Student: The target is a TonB C-terminal domain-containing protein from an unclassified Acidovorax, possibly just one domain of it, and the binder is a 68-residue minibinder.

Target sequence: MTESHVTSFRQKEDEQLLRQQVSPPLDTPLTLLEAPLPRYPSFLLNDTSQKARGDVTVSFEVMPSGLVGTTRVVSGTGEDALHKPAIDAVRRWKFAPLVRNGEPARLVLQHTFRMEP

Starting binder: QSKAKWYEFEKKSGKLIIKEEKLKNGRIRYSGKHISKNGEEKELTLIRKRPASIRYVIDFFFSLLGIQ

Predicted starting complex, target first:
């Protein structure tokens, strides 16, 4: 941390980056009402390879209704077969309706599932 | 007041405070707030039918709030 002119410039830049990473505040806290877990694929239960387990990170849109819209896998560390259960789970998630400044709101969120039996 | 459970967890990014409450309908409400080192706050509430380990809830909140 610096105490000079450079510190002021860096602080403004850091604040902008933080705003870009933080979702706009909702009128009520983001509330997740239903969040079923992914089902581990049964055909992998006897698989001893390291890739039979792994993390799957999903990006998904939460619509103003609180239902999940567009979903996609952002990354995964295991078998590709682990991706669909994670997507299927997120598609069944339900949030309380999203409102910001009295208007319907949308969010894009990410979540990492740890996929294991 | 005395029926809520409170948890505090700190990482280098900030502090996560979680309130656990049993609701009248038997559900559990986890109300989380993350306060960053810069003072920015993010909130998330999770409703579950059954209680979960606090470790699971902490990991869930950090994941969904996008905080590492």
């Amino acid at each position: 941390m610096t105490e000079s002119h450079v510190t002021s410039f860096r602080q403004k830049e850091d604040e902008q980056l933080l705003r870009q990473q933080v979702s706009p505040p909702l009128d009520t806290p983001l509330t997740l009402l239903e969040a079923p877990l992914p089902r581990y694929p049964s055909f992998l239960l006897n698989d001893t390879s390291q890739k039979a387990r792994g993390d799957v990170t999903v990006s998904f849109e939460v619509m103003p209704s609180g239902l999940v819209g567009t979903t996609r896998v952002v990354s995964g560390t295991g078998e590709d077969a682990l991706h669909k259960p994670a997507i299927d789970a997120v598609r069944r998630w339900k949030f309380a309706p999203l409102v910001r400044n009295g208007e319907p709101a949308r969010l894009v969120l990410q979540h990492t599932f740890r996929m294991e039996p | 007041q005395s029926k809520a459970k409170w948890y505090e967890f700190e990482k280098k990014s900030g502090k996560l405070i979680i309130k656990e409450e049993k609701l009248k309908n038997g559900r559990i409400r986890y109300s989380g707030k993350h306060i960053s080192k810069n003072g920015e706050e993010k909130e998330l509430t999770l409703i579950r039918k059954r209680p979960a380990s606090i470790r699971y809830v902490i990991d869930f909140f950090f994941s969904l709030l996008g905080i590492q």

Where do they meet?

Tutor: At a largely hydrophobic site. The binder's fourth strand runs along target Pro29 to Leu33, forming backbone hydrogen bonds with Leu30 and Leu32. Its helix lies against target Leu32, Leu37, Phe60, Trp93, Leu109, His111 and Thr112. All structures and binding effects here are model predictions, so experiments might show something different.

Student: Each mutant builds on the best design so far, the incumbent, and changes only the binder. What does p.Ile28Tyr + p.Thr45Ile + p.Phe60Leu do?

Tutor: Predicted affinity is about the same, so the starting design stays. Ile45 keeps threonine's backbone bonds and its contact with target Thr31, and also reaches Pro29. Leu60 meets the same target residues as the phenylalanine, Leu32, Trp93 and His111, while position 28 stays off the interface. The binder settles differently, and opposing effects could be cancelling.

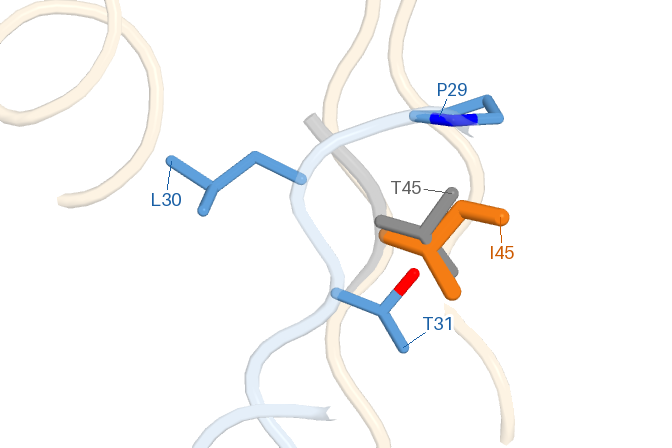
The p.Thr45Ile change beside target Pro29, Leu30 and Thr31, with the old side chain gray, the new one orange and target residues blue. Dashes in these pictures mark polar contacts in a single prediction; the description keeps to bonds found in a majority of the models.

Student: What about p.Glu40Phe + p.Thr45Asn + p.Phe60Tyr?

Tutor: This mutant ranks far lower and has no reliable placement on the target. Binder Glu40 only grazes target Val22, but the other changes affect close contacts. Asparagine suits a strand less well than threonine, and tyrosine brings a hydroxyl toward target Leu32 and Trp93. Any of the three could be responsible.

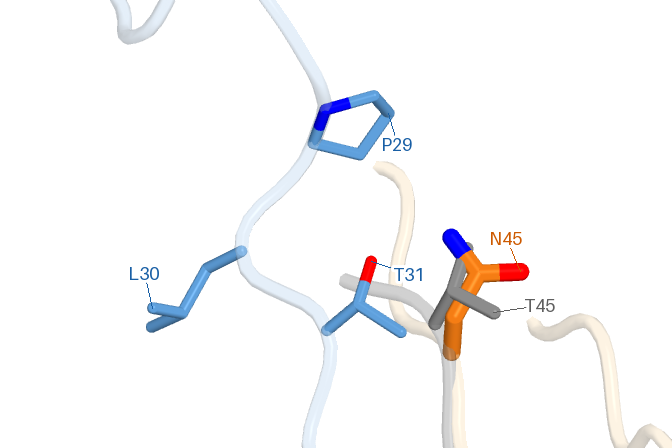
The p.Thr45Asn change near target Pro29, Leu30 and Thr31.

Student: And p.Lys42Phe?

Tutor: It is predicted to diminish binding sharply, leaving the complex uncertain. Binder Lys42, in the fourth strand, has no lasting contact with the target, so the contacts don't explain this.

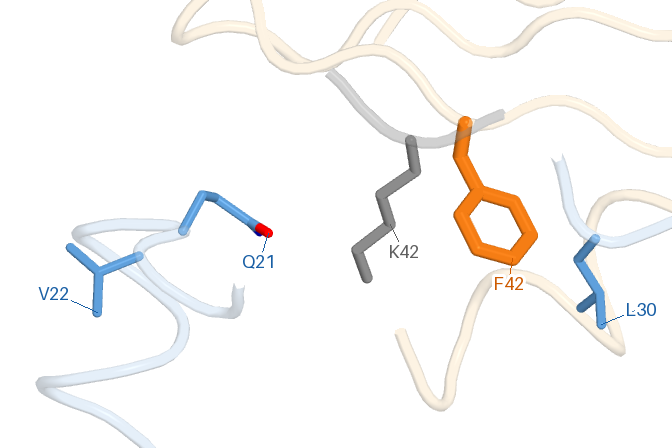
The p.Lys42Phe change with target Gln21, Val22 and Leu30.

Student: How does p.Arg27Trp fare?

Tutor: Predicted affinity is much lower, and no dependable arrangement emerges. Arg27, in the binder's third strand, only brushes target Leu33. A rigid indole may fit less easily than a flexible arginine, but that is a guess.

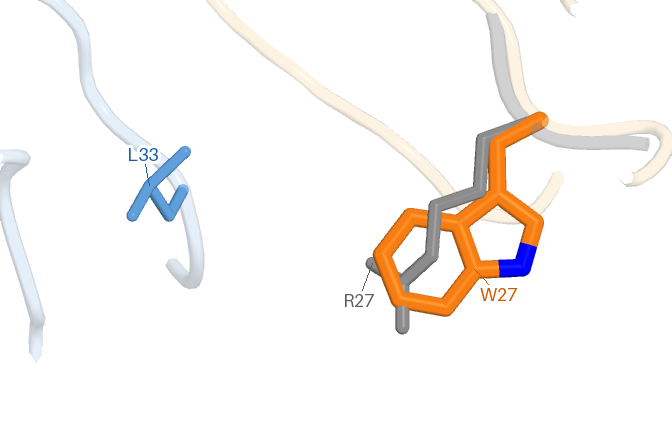
The p.Arg27Trp change near target Leu33, overlaid on the incumbent's pose.

Student: What happens with p.Leu64Ala, in the helix?

Tutor: That is predicted to be very damaging. Binder Leu64 nestles among target Phe60, Trp93 and Leu109, whereas the mutant cannot be placed with confidence. Alanine suits a helix, so the likely problem is that its methyl group leaves this hydrophobic pocket unfilled.

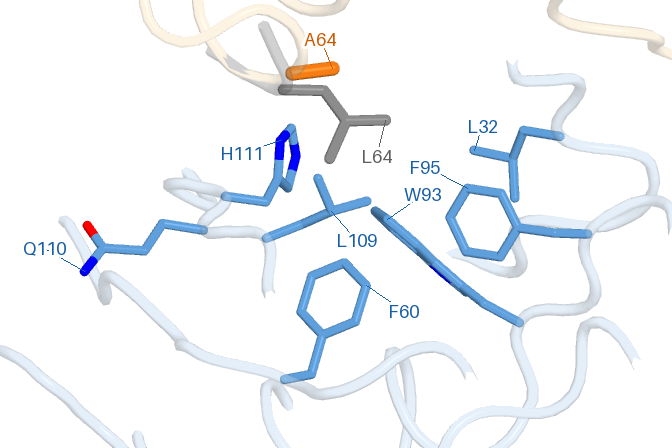
The p.Leu64Ala change among target Phe60, Trp93, Leu109 and their neighbours, overlaid on the incumbent's pose.

Student: And p.Leu64Gly?

Tutor: It also ranks far lower, with no trustworthy binding position. Glycine offers the pocket no side chain and may loosen the helix too. As with alanine, losing leucine's nonpolar bulk is the simplest explanation.

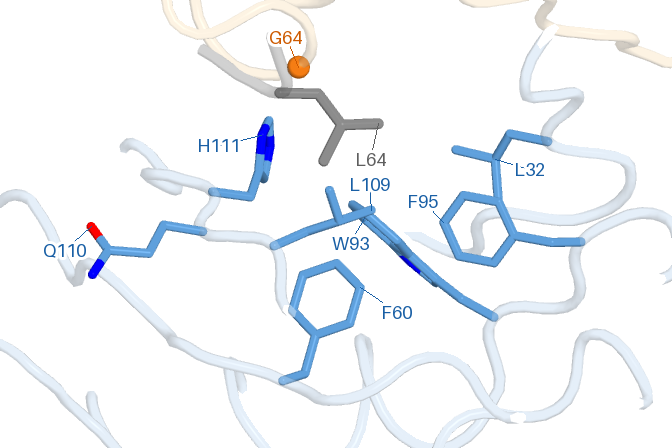
The p.Leu64Gly change facing target Phe60, Trp93 and Leu109, overlaid on the incumbent's pose.

Student: What does p.Leu46Trp do?

Tutor: It is predicted to boost binding, and this mutant becomes the incumbent. Leucine at this fourth-strand position touches target Leu32. Tryptophan keeps that contact and extends to Ala35 as the binder adjusts its position. The broader ring probably covers more nonpolar surface. In this complex, binder Leu64 also touches target Phe95.

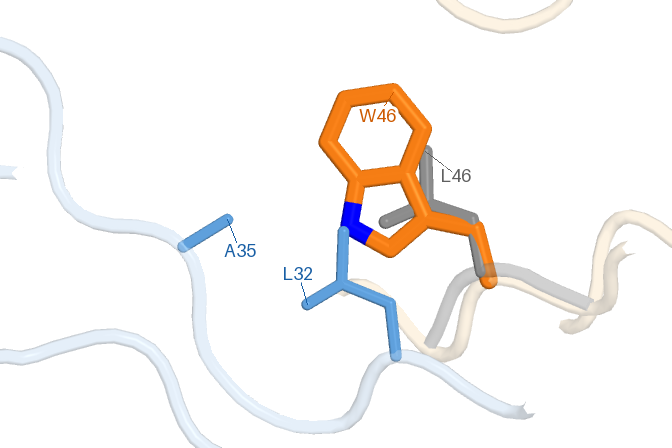
The p.Leu46Trp change beside target Leu32 and Ala35.

Student: With Trp46 in place, what about p.Phe60Leu alone?

Tutor: Predicted affinity is lower. Leucine still meets target Trp93 and His111 but loses Leu32. The binder moves, bringing its Tyr56 against target Leu37, and its Ser63 trades a hydrogen bond to the target's Thr112 backbone for one to the Gln110 backbone. Phenylalanine seems to span this surface better. Leucine does reach Leu32 in the earlier triple mutant, so its fit depends on context.

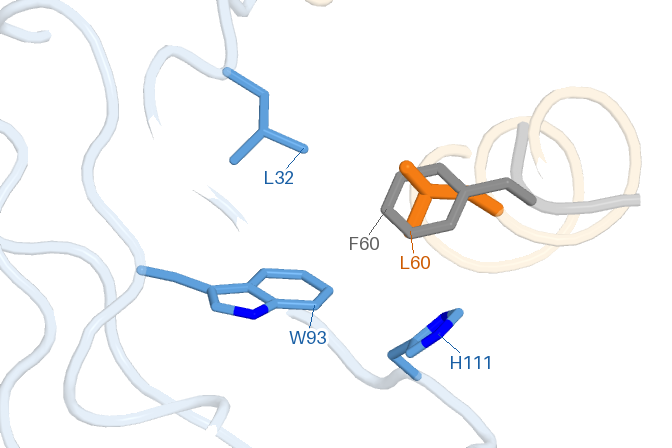
The p.Phe60Leu change with target Leu32, Trp93 and His111.

Student: How about p.Leu64Glu?

Tutor: The prediction is a steep drop in affinity, with no convincing complex. Glutamate would put a charge where leucine meets target Phe60, Trp93, Phe95 and Leu109. Burying a carboxylate is costly, which suggests the pocket needs hydrophobicity as well as size.

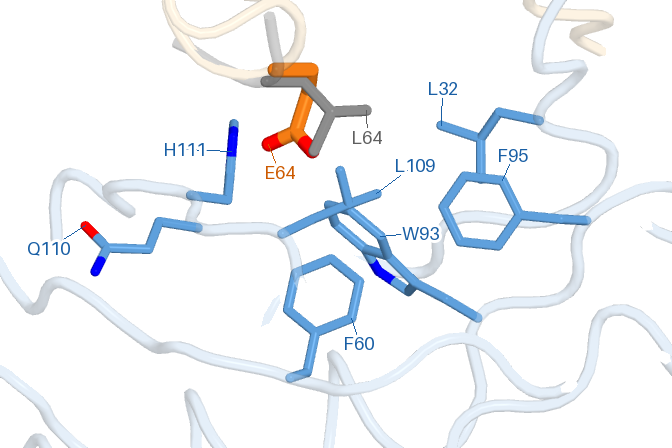
The p.Leu64Glu change among target Phe60, Trp93, Phe95 and Leu109, overlaid on the incumbent's pose.

Student: What comes of p.Glu43Val + p.Ile47Val + p.Ser63Gly?

Tutor: It ranks much lower. Although the binder shifts, the valines keep the old contacts: Val43 with target Pro29, and Val47 with Leu33 and the Leu32 backbone. Gly63, however, loses serine's hydrogen bonds to target His111 and Thr112 and only skims Gln110 and His111. That is the most visible loss, though the valines may contribute.

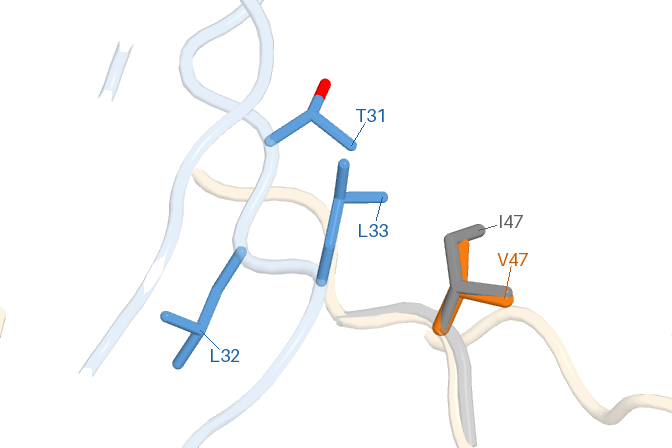
The p.Ile47Val change near target Thr31, Leu32 and Leu33, with the incumbent overlaid on the new pose.

Student: And p.Leu44Phe + p.Ser63Glu + p.Leu64Lys?

Tutor: Together they are predicted to be severely damaging, and the binder's placement is unresolved. Lysine brings a charge to the hydrophobic pocket, consistent with the other results at position 64. But the mutant also replaces the hydrogen-bonding Ser63 and enlarges the side chain against target Leu30, so the causes cannot be separated.

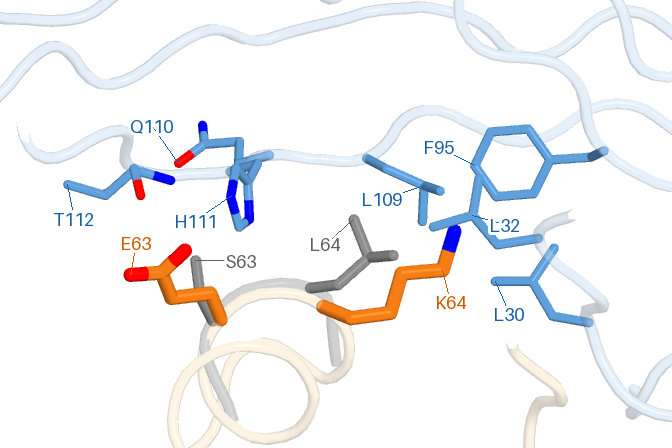
The p.Leu64Lys and p.Ser63Glu changes near target Leu109, His111 and Thr112, overlaid on the incumbent's pose.

Student: What about p.Arg27Val + p.Ile47Val + p.Ser63His?

Tutor: Predicted affinity falls a long way. In the repositioned binder, Val27 loses arginine's faint contact with target Leu33, while Val47 keeps isoleucine's partners. His63 lies loosely by target Gln110, His111 and Thr112 without serine's hydrogen bonds. Both mutants that lose those bonds while retaining these strand contacts carry Val47, so neither change can be singled out.

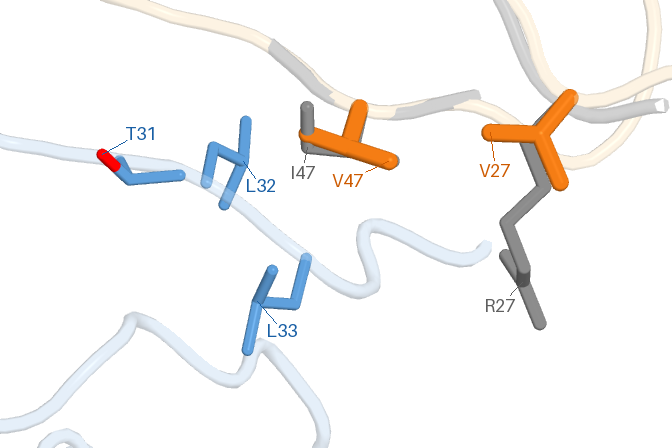
The p.Ile47Val and p.Arg27Val changes near target Thr31, Leu32 and Leu33, with the incumbent overlaid on the new pose.

Student: How does p.Ser2Pro + p.Glu8Thr + p.Thr45Ile fare?

Tutor: The combination is predicted to be advantageous and becomes the incumbent, keeping Trp46. Binder positions 2 and 8, in a loop and the first strand, make no persistent target contact before or after. With some repositioning, Ile45 again adds target Pro29 to its Thr31 contact and preserves the backbone bonds. Isoleucine is branched like threonine but more hydrophobic, making it a plausible contributor, though no mutant isolates it.

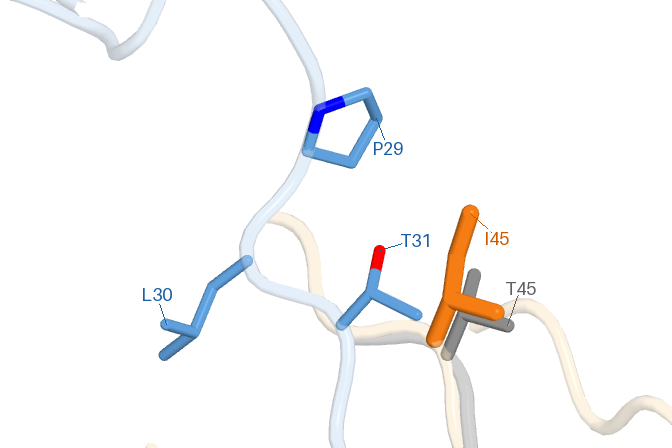
The p.Thr45Ile change against target Pro29, Leu30 and Thr31.

Student: What does p.Glu40Ile + p.Leu44Tyr + p.Phe60Gln do?

Tutor: This one ranks far below the incumbent. Ile40 finds target Arg19, and Tyr44 still meets Leu30. Gln60 hydrogen-bonds to target His111 but gives up the ring's packing against Leu32 and Trp93. As the binder moves, its Leu64 leaves the target's Phe60 and touches His111. The new polar bond probably cannot repay the lost hydrophobic contact, although the other changes may matter too.

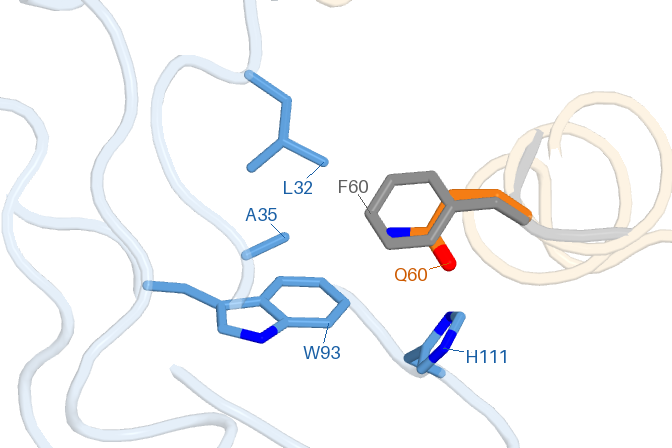
The p.Phe60Gln change with target Leu32, Ala35, Trp93 and His111, the incumbent overlaid on the new pose.

Student: And p.Ile47Ala?

Tutor: It is predicted to diminish binding. Alanine keeps the backbone bond to target Leu32 but no longer reaches Leu33, and the binder shifts. This suggests that the side chain adds something beyond strand pairing.

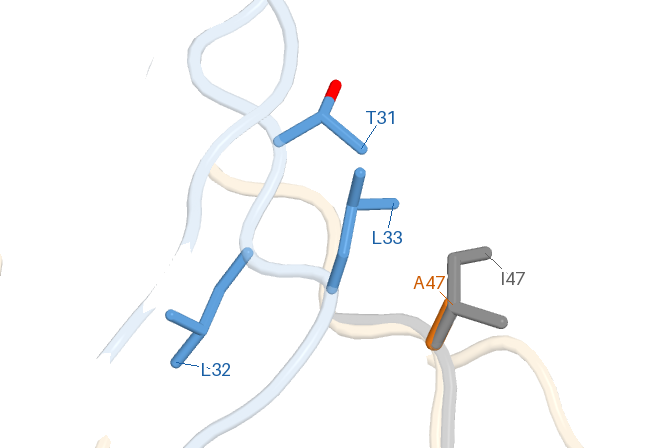
The p.Ile47Ala change beside target Thr31, Leu32 and Leu33.

Student: What about p.Arg27His + p.Leu44Asn + p.Ile45Val?

Tutor: Predicted affinity is far lower, with no credible docked structure. Asn44 puts a polar group where leucine meets target Leu30, and Val45 shortens the side chain over Pro29 and Thr31. Either could weaken the strand's grip, and an effect of His27 cannot be excluded.

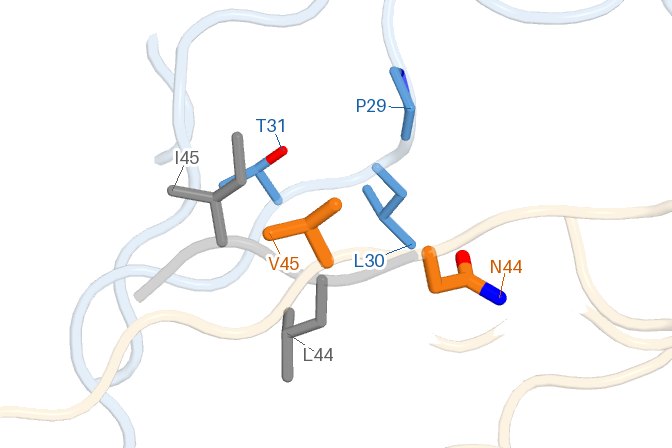
The p.Ile45Val and p.Leu44Asn changes near target Pro29, Leu30 and Thr31.

Student: And p.Glu40Trp + p.Ser63Asn + p.Leu65His?

Tutor: It ranks much lower. Trp40 makes no sustained contact, and Asn63 bonds through backbone to target His111 but loses Thr112. The binder rearranges, so its His65 and Ile67 form new backbone bonds with target Gln110 and Val108, while its Leu64 leaves Trp93 and touches His111. The extra pairing apparently fails to offset the disturbed helix contacts.

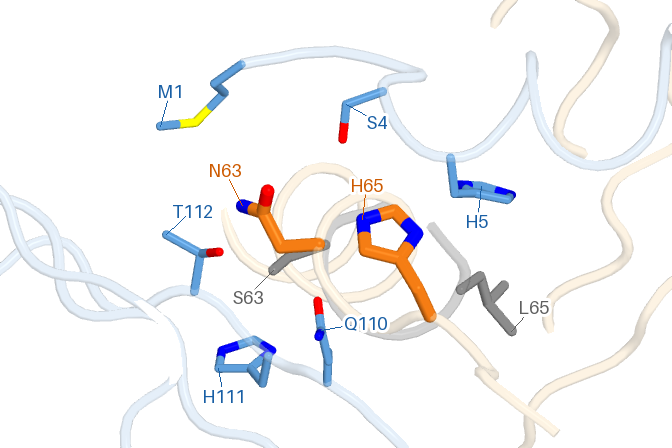
The p.Ser63Asn and p.Leu65His changes with target Gln110, His111, Thr112 and nearby residues.

Student: Which design is best overall?

Tutor: The one carrying p.Ser2Pro + p.Glu8Thr + p.Thr45Ile + p.Leu46Trp. It ranks far higher than the start, and its interface is predicted with confidence.

Final binder: QPKAKWYTFEKKSGKLIIKEEKLKNGRIRYSGKHISKNGEEKELIWIRKRPASIRYVIDFFFSLLGIQ

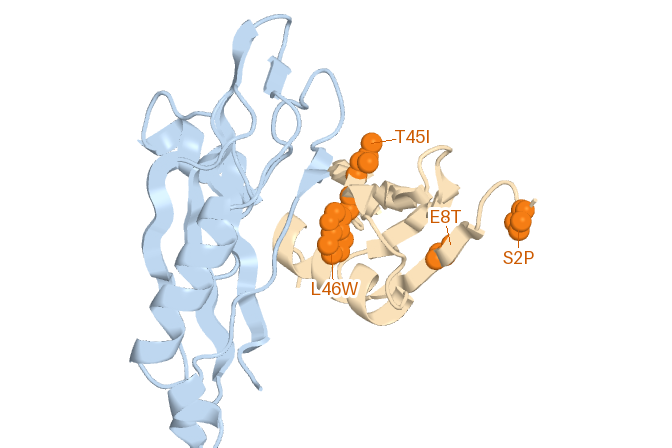
The whole final complex, with the target pale blue, the binder pale orange and side chains that differ from the start as orange spheres.

Student: So what does this target want from a binder?

Tutor: The predictions favor a strand paired with target Leu30 and Leu32 and lined with hydrophobic side chains. That means binder Trp46 against target Leu32 and Ile47 against Leu33, each supported by a single change. Leu44 against target Leu30 and Ile45 over Pro29 and Thr31 also seem suitable, though the evidence comes from combined changes.

On the helix, they favor binder Phe60 spanning target Leu32, Trp93 and His111, and Leu64 filling the pocket of target Phe60, Trp93, Phe95 and Leu109. Less certainly, they favor a small hydrogen-bonding Ser63 beside target His111 and Thr112.

They argue against tiny or charged residues at binder position 64, trimming 47 to alanine, and replacing the phenylalanine at 60. Tryptophan at 27 and phenylalanine at 42 are also disfavored, so added bulk is predicted to help only where the surface suits it.